Student: The site on this target, a MafI family immunity protein from Planctomycetia, has a phenylalanine sitting among acidic residues. How does a minibinder approach it?

The target sequence is MQLADRIKHIGNQFVDRIDPQVISDAVEYADFSECKLAVEMLCDQLFEYDVPITSDEFLQFQQLAIETQADAERIETLHSLVRSSSP

The starting binder is NMSEEEVRERYHNWIRKKFGKVYSRDELKEALKDRVPDEIKDDVDKIIDRAYEKEDDPEGYYNARLFIKLIFKKNGFSSEEFDKIFDEISQ

Tutor: Mainly with two helices. Binder helix 4 lies over that residue, target Phe47, while helix 1 runs past target Tyr29, Phe32 and Met41. Every structure and binding effect here is computed, and none is measured. Each round mutates the incumbent, the best binder so far.

Student: Round 1 makes Trp14Val, Glu55Tyr and Leu66Tyr. Trp14 rests on target Met41 and Gln45, Glu55 lies near target Asp71, and Leu66 covers target Asp44 and Phe47. What happens?

Tutor: The set is predicted to impair binding severely, leaving no reliable bound structure. Valine may be too small to replace tryptophan, or tyrosine too bulky at 66.

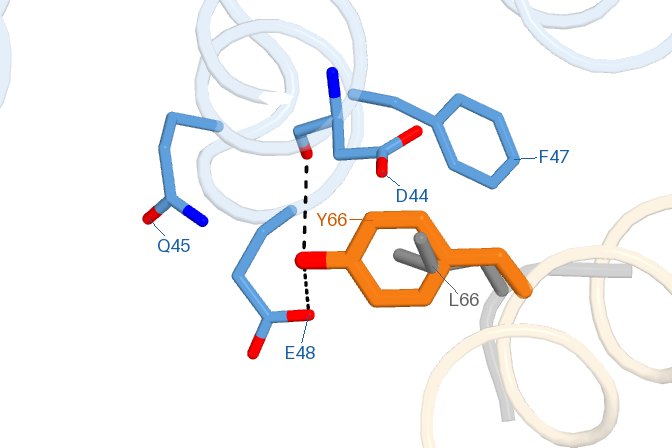
Leu66Tyr beside target Asp44, Phe47 and Glu48, with the old side chain gray, the new one orange and target residues blue. These views use one predicted model apiece and draw its polar contacts as dashes; the description keeps to bonds found in a majority of the models.

Student: Round 2 tries Met2Phe, Trp14Ile and Phe67Tyr. Met2 touches target Phe32, Trp14 target Met41 and Gln45, and Phe67 target Glu73 and Thr77.

Tutor: Predicted binding is greatly impaired, and the binder's placement is uncertain. Losing the tryptophan is a shared suspect, though never an isolated one.

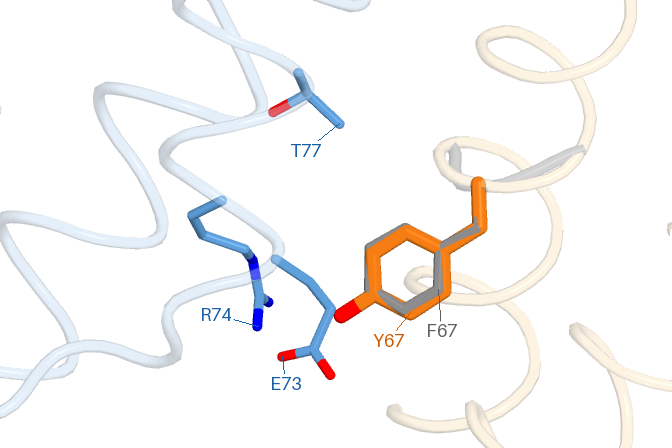
Phe67Tyr, laid onto the earlier design's pose, near target Glu73 and Thr77.

Student: Round 3 has Tyr11Gly, Trp14Ser and Lys73Tyr. Both aromatics touch target Met41, Tyr11 also meets target Tyr29 and Leu37, and Lys73 hydrogen-bonds to target Ser80.

Tutor: These are predicted to impair binding heavily, with no trustworthy complex. Removing both rings probably strips helix 1 of much of its nonpolar contact surface.

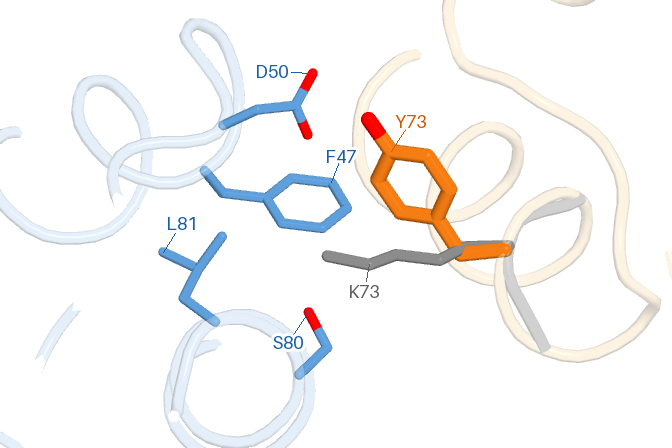
Lys73Tyr, laid onto the earlier design's pose, near target Phe47, Asp50 and Ser80.

Student: What about round 4, with Met2Val, Leu66Tyr and Lys69Arg? Met2 meets target Phe32, the other two touch target Phe47, and Lys69 also forms a salt bridge with target Asp50.

Tutor: Again binding is predicted to be badly impaired, without a dependable arrangement. Trp14 is intact here, so the recurring Leu66Tyr may be crowding the interface.

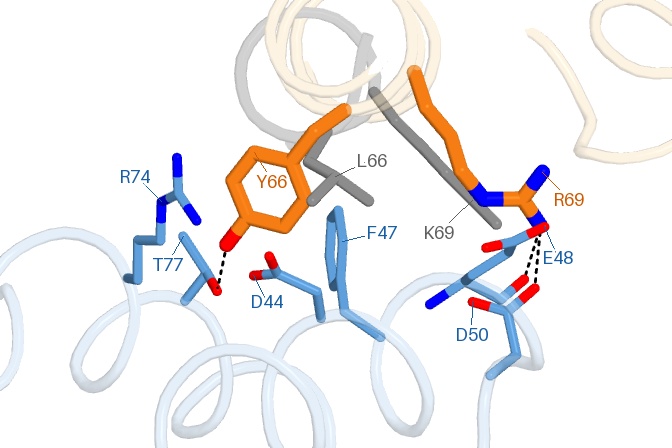
Leu66Tyr and Lys69Arg around target Asp44, Phe47, Glu48 and Asp50.

Student: Round 5 brings Arg10Asp, Glu55Pro and Ser79Gln. Arg10 pairs with target Glu28 and lies against target Tyr29 and Phe32. Glu55 is near target Asp71, and Ser79 hydrogen-bonds to target Asp50.

Tutor: The combination is predicted to impair binding. Asp10 has only a hydrogen bond to target Tyr29, Pro55 makes no lasting contact, and Gln79 grazes target Asp50. The lost contacts probably outweigh any relief from removing an acid near another acid.

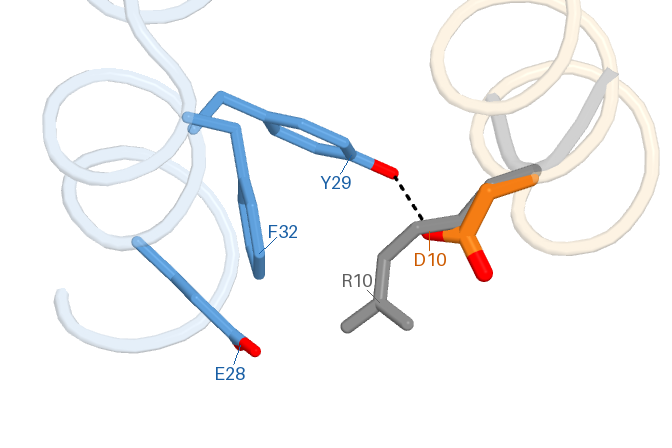
Arg10Asp near target Glu28, Tyr29 and Phe32.

Student: Round 6 is Leu66Ile, Phe67Leu and Leu70Tyr. On the target, Leu66 touches Asp44 and Phe47, Phe67 touches Glu73 and Thr77, and Leu70 touches Phe47, Glu76 and Thr77.

Tutor: This is predicted to improve binding, and all three mutations enter the incumbent. Ile66 adds target Glu48, while Leu67 keeps only target Glu73. Tyr70 extends to target Ser80 and hydrogen-bonds to the target's Glu76 backbone. Fuller coverage around Phe47 may explain the gain, since tyrosine offers both a flat ring and a polar tip.

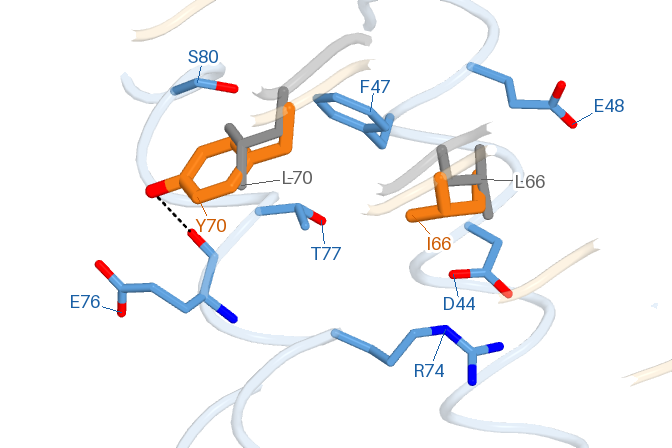
Leu70Tyr and Leu66Ile among target Phe47, Glu48, Glu76, Thr77 and Ser80.

Student: Round 7 makes Arg10Gln, Asn63Lys and Leu67Lys. Arg10 pairs with target Glu28, Asn63 hydrogen-bonds to target Arg74, and Leu67 leans on target Glu73.

Tutor: The prediction is sharply impaired binding. Lys67 gains salt bridges to target Asp71 and Glu73, but Gln10 loses its own and Lys63 puts positive charge beside target Arg74. Even an acidic surface probably repels a misplaced lysine.

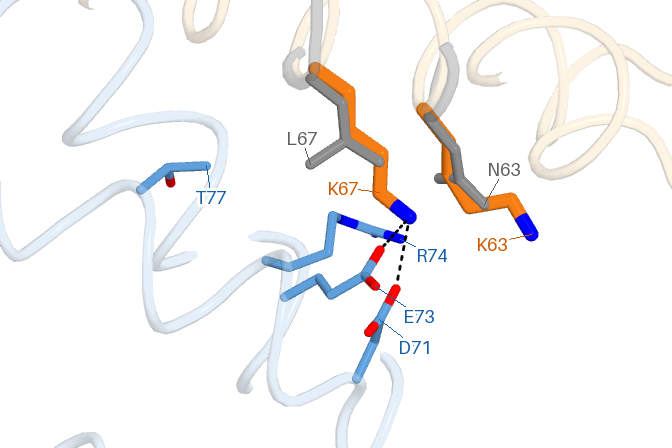
Leu67Lys and Asn63Lys near target Asp71, Glu73 and Arg74.

Student: In round 8 come Ile66Val, Lys69Glu and Lys73Thr. Ile66 spans target Asp44, Phe47 and Glu48, Lys69 hydrogen-bonds to the target's Glu48 backbone, and Lys73 now engages target Asp50 and Ser80.

Tutor: Together they are predicted to impair binding. Val66 and Glu69 both lose target Glu48, and Thr73 has no steady partner. Shorter side chains and an added acid plausibly suit this acidic patch poorly.

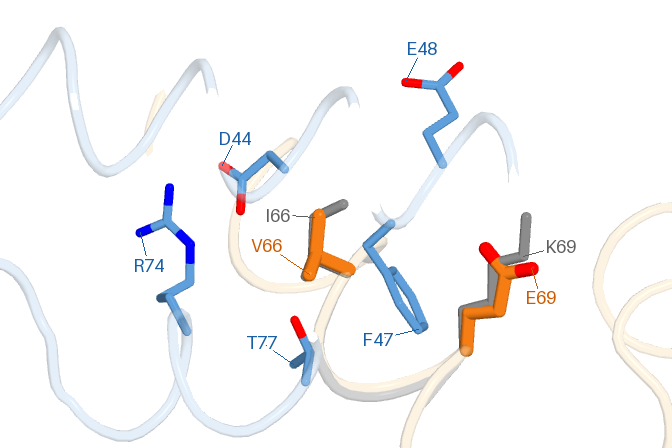
Ile66Val and Lys69Glu by target Asp44, Phe47 and Glu48.

Student: Round 9 tries Phe19Tyr, Lys73Ile and Asp83Asn. Only Lys73 has steady contacts, with target Asp50 and Ser80.

Tutor: Binding is predicted to improve, and this becomes the incumbent. Tyr19 rests against target Glu48 and hydrogen-bonds to it, Ile73 settles on target Phe47, and Asn83 stays out of contact. Binder Trp14 also picks up target Asp25. The added hydroxyl and the nonpolar cover on Phe47 could both contribute.

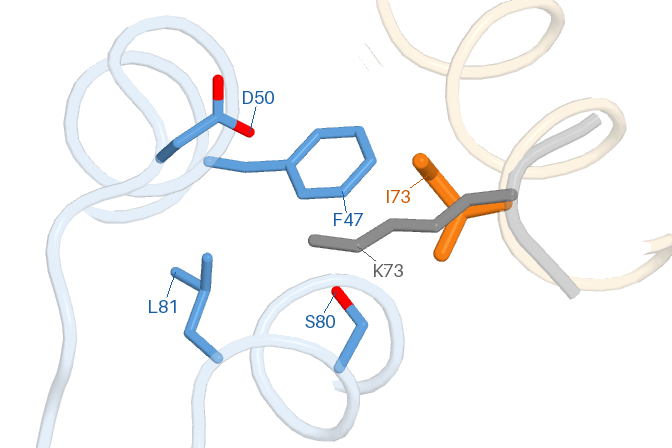
Lys73Ile near target Phe47, Asp50 and Ser80.

Student: Round 10 has Arg10Gln, Lys18Ile and Tyr70Gly. Arg10 pairs with target Glu28, Lys18 bonds to target Gln45 and Glu48, and Tyr70 covers target Phe47, Glu76 and Thr77.

Tutor: That is predicted to impair binding. Gln10 holds only target Tyr29, while Ile18 and Gly70 hardly reach the target. Lost charge pairing and the missing ring are both plausible causes.

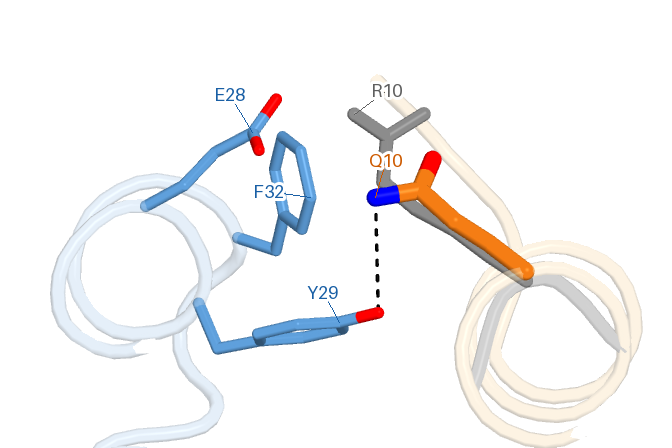
Arg10Gln beside target Glu28, Tyr29 and Phe32.

Student: And round 11, with Tyr11Trp, Lys69Val and Ile73Leu? Tyr11 meets target Tyr29, Leu37 and Met41. The other two touch target Phe47, with Lys69 also bonding to the nearby target backbone and Asp50.

Tutor: Expect binding to be strongly impaired. Trp11 loses target Tyr29. Val69 and Leu73 still touch target Phe47, but valine cannot replace lysine's polar bonds, and binder Lys18 loses its bonds too. Nonpolar contact alone seems insufficient here.

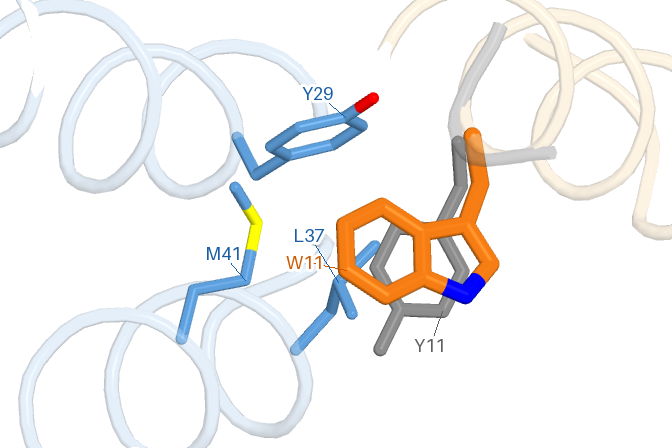
Tyr11Trp near target Tyr29, Leu37 and Met41.

Student: Round 12 makes Met2Gln, Tyr19Arg and Ile66Val. Met2 touches target Phe32, and both Tyr19 and Ile66 touch target Glu48.

Tutor: Impaired binding is the prediction. Arg19 forms a salt bridge with target Glu48, but Val66 no longer reaches that residue and Gln2 only brushes target Phe32. The new charge pair may not repay the lost packing.

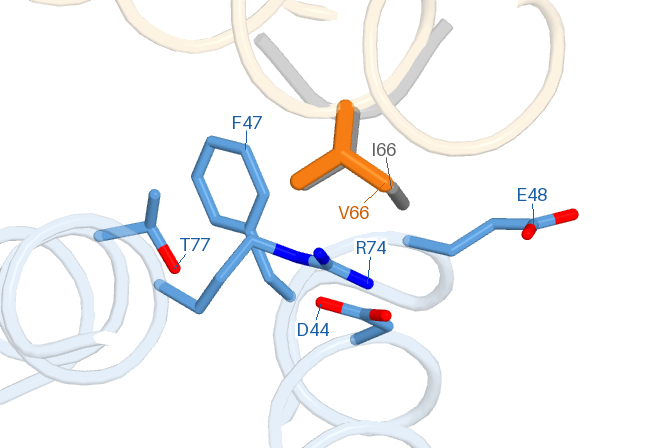
Ile66Val near target Asp44, Phe47 and Glu48.

Student: Round 13 is Lys18Glu, Arg50Met and Ile66Thr. Lys18 pairs with target Glu48, binder Arg50 pairs with target Glu73, and Ile66 spans target Asp44, Phe47 and Glu48.

Tutor: These are predicted to impair binding. Both salt bridges go, Glu18 sits near target Asp25, and Thr66 loses target Glu48. Poorer charge matching is a likely cause.

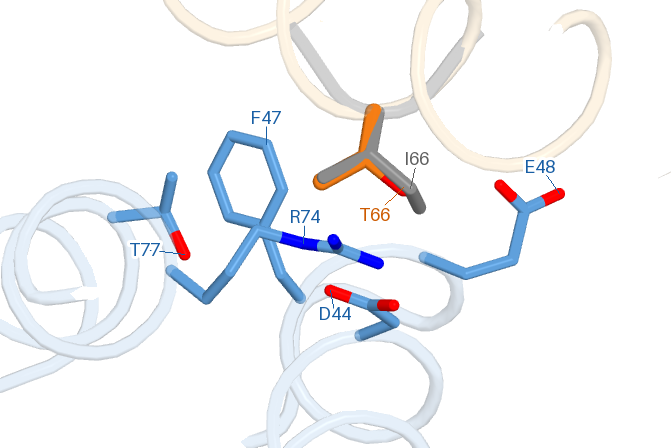
Ile66Thr beside target Asp44, Phe47 and Glu48.

Student: Round 14 brings Asn63Tyr, Ile66Phe and Tyr70Trp. Asn63 hydrogen-bonds to target Arg74, and the other two flank target Phe47.

Tutor: The larger rings are predicted to impair binding. Tyr63 hydrogen-bonds to target Asp71, Phe66 trades target Glu48 for Arg74 and Thr77, and Trp70 trades target Glu76 for Ser80. The contacts give no clear explanation, although binder Lys18 loses its salt bridge.

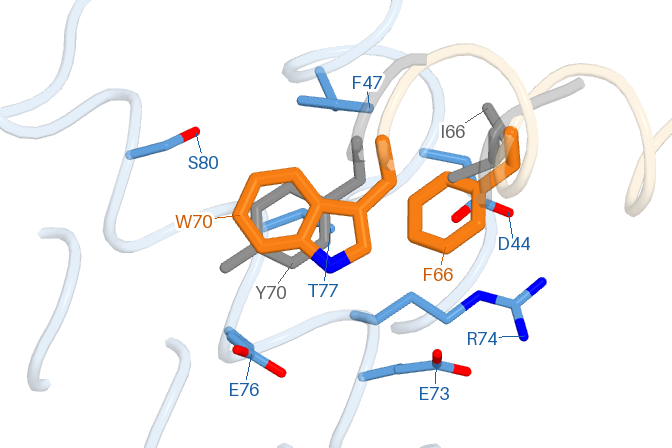
Ile66Phe and Tyr70Trp among target Phe47, Arg74, Thr77 and Ser80.

Student: Round 15 tries Arg10Gln, Lys18Pro and Tyr19Glu. Arg10 pairs with target Glu28, and the other two engage target Glu48.

Tutor: The models have binding markedly impaired. Gln10 keeps only target Tyr29, and neither Pro18 nor Glu19 holds a contact. Proline may distort helix 1, and target Glu48 probably repels the new glutamate.

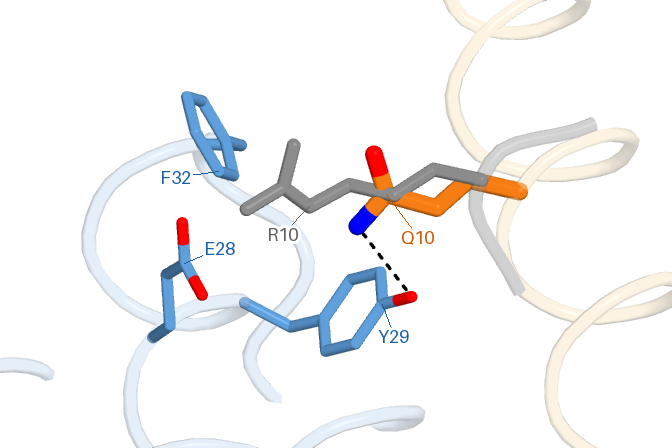
Arg10Gln near target Glu28, Tyr29 and Phe32.

Student: Round 16 has Arg10Glu, Lys18Ser and Ile66Leu. Arg10 and Lys18 pair with target Glu28 and Glu48, and Ile66 spans target Asp44, Phe47 and Glu48.

Tutor: They are predicted to impair binding substantially. Glu10 skims target Tyr29, Ser18 disengages, and Leu66 keeps only target Asp44. Reversing one positive charge and removing another probably costs much against these acids.

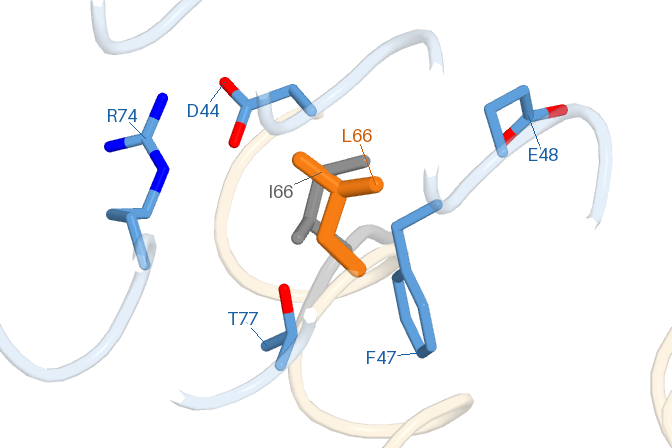
Ile66Leu by target Asp44, Phe47 and Glu48.

Student: Round 17 makes Trp14Asn, Lys18Ser and Tyr62His. On the target, Trp14 covers Asp25, Met41 and Gln45, Lys18 bonds to Gln45 and Glu48, and Tyr62 hydrogen-bonds to Asp44 and Gln45.

Tutor: Binding is predicted to be impaired. Asn14 bonds to target Tyr29 instead, Ser18 loses contact, and His62 retains only target Asp44. All three leave target Gln45, probably because they are too short.

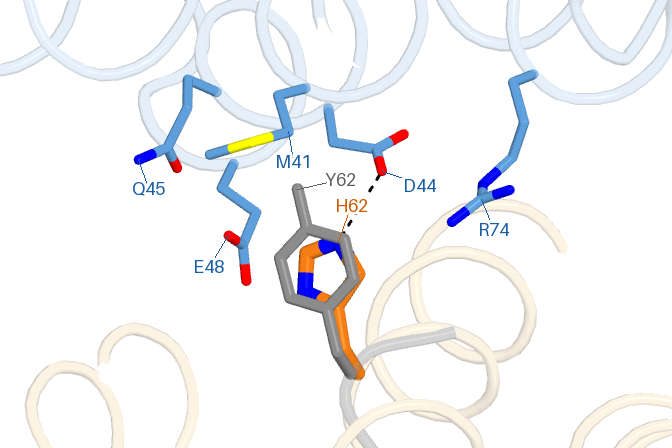
Tyr62His near target Asp44 and Gln45.

Student: Round 18 is Arg10Tyr, Tyr11Leu and Phe86Met. Arg10 meets target Glu28, Tyr29 and Phe32, Tyr11 meets target Tyr29, Leu37 and Met41, and Phe86 has no steady contact.

Tutor: Predicted binding is essentially unchanged, so the incumbent stays. Tyr10 and Leu11 keep those partners, with a hydrogen bond replacing the salt bridge, and Met86 remains out of contact. Position 10 may need reach and packing more than charge. Binder Ile66 loses target Glu48 here, so that contact seems dispensable.

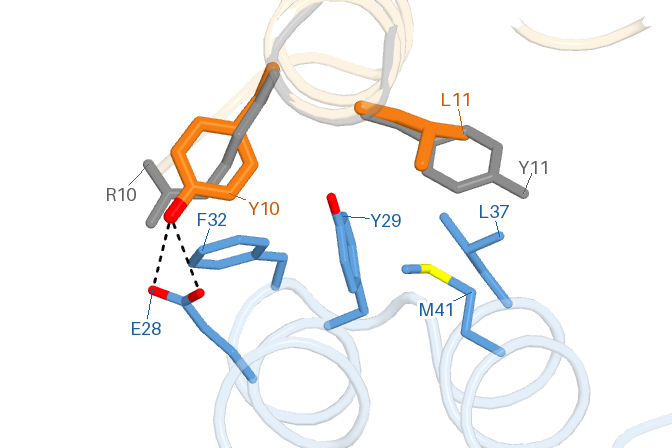
Arg10Tyr and Tyr11Leu against target Glu28, Tyr29, Phe32, Leu37 and Met41.

Student: Which design is best overall?

Tutor: The round 9 design, carrying Phe19Tyr, Leu66Ile, Phe67Leu, Leu70Tyr, Lys73Ile and Asp83Asn. Its modelled interface is confident, and it is predicted to improve binding greatly over the start.

Its sequence is NMSEEEVRERYHNWIRKKYGKVYSRDELKEALKDRVPDEIKDDVDKIIDRAYEKEDDPEGYYNARILIKYIFIKNGFSSEEFNKIFDEISQ

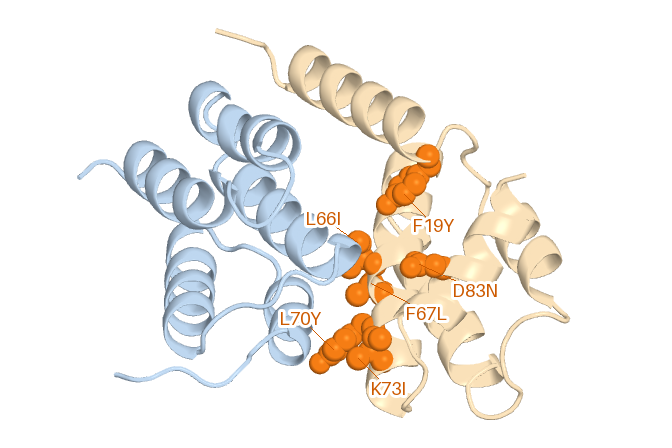
The final complex, with the target pale blue, the binder pale orange and side chains that differ from the start as orange spheres.

Student: So what does this target want?

Tutor: The mutations came in groups, so individual preferences are inferences. The predictions favor surrounding target Phe47 with binder Ile66, Tyr70 and Ile73, plus Lys69, which also bonds to the target's backbone and Asp50. On helix 1, they favor arginine or tyrosine at 10, tyrosine or leucine at 11, and tryptophan at 14, covering the target's Tyr29, Phe32 and Met41 patch. Binder Lys18, Tyr19 and Tyr62 supply long side chains with polar tips for target Asp44, Gln45 and Glu48.

They disfavor acids at binder positions 10, 18, 19 and 69, lysine beside target Arg74, smaller residues at 14, and either aromatic or shorter side chains at 66.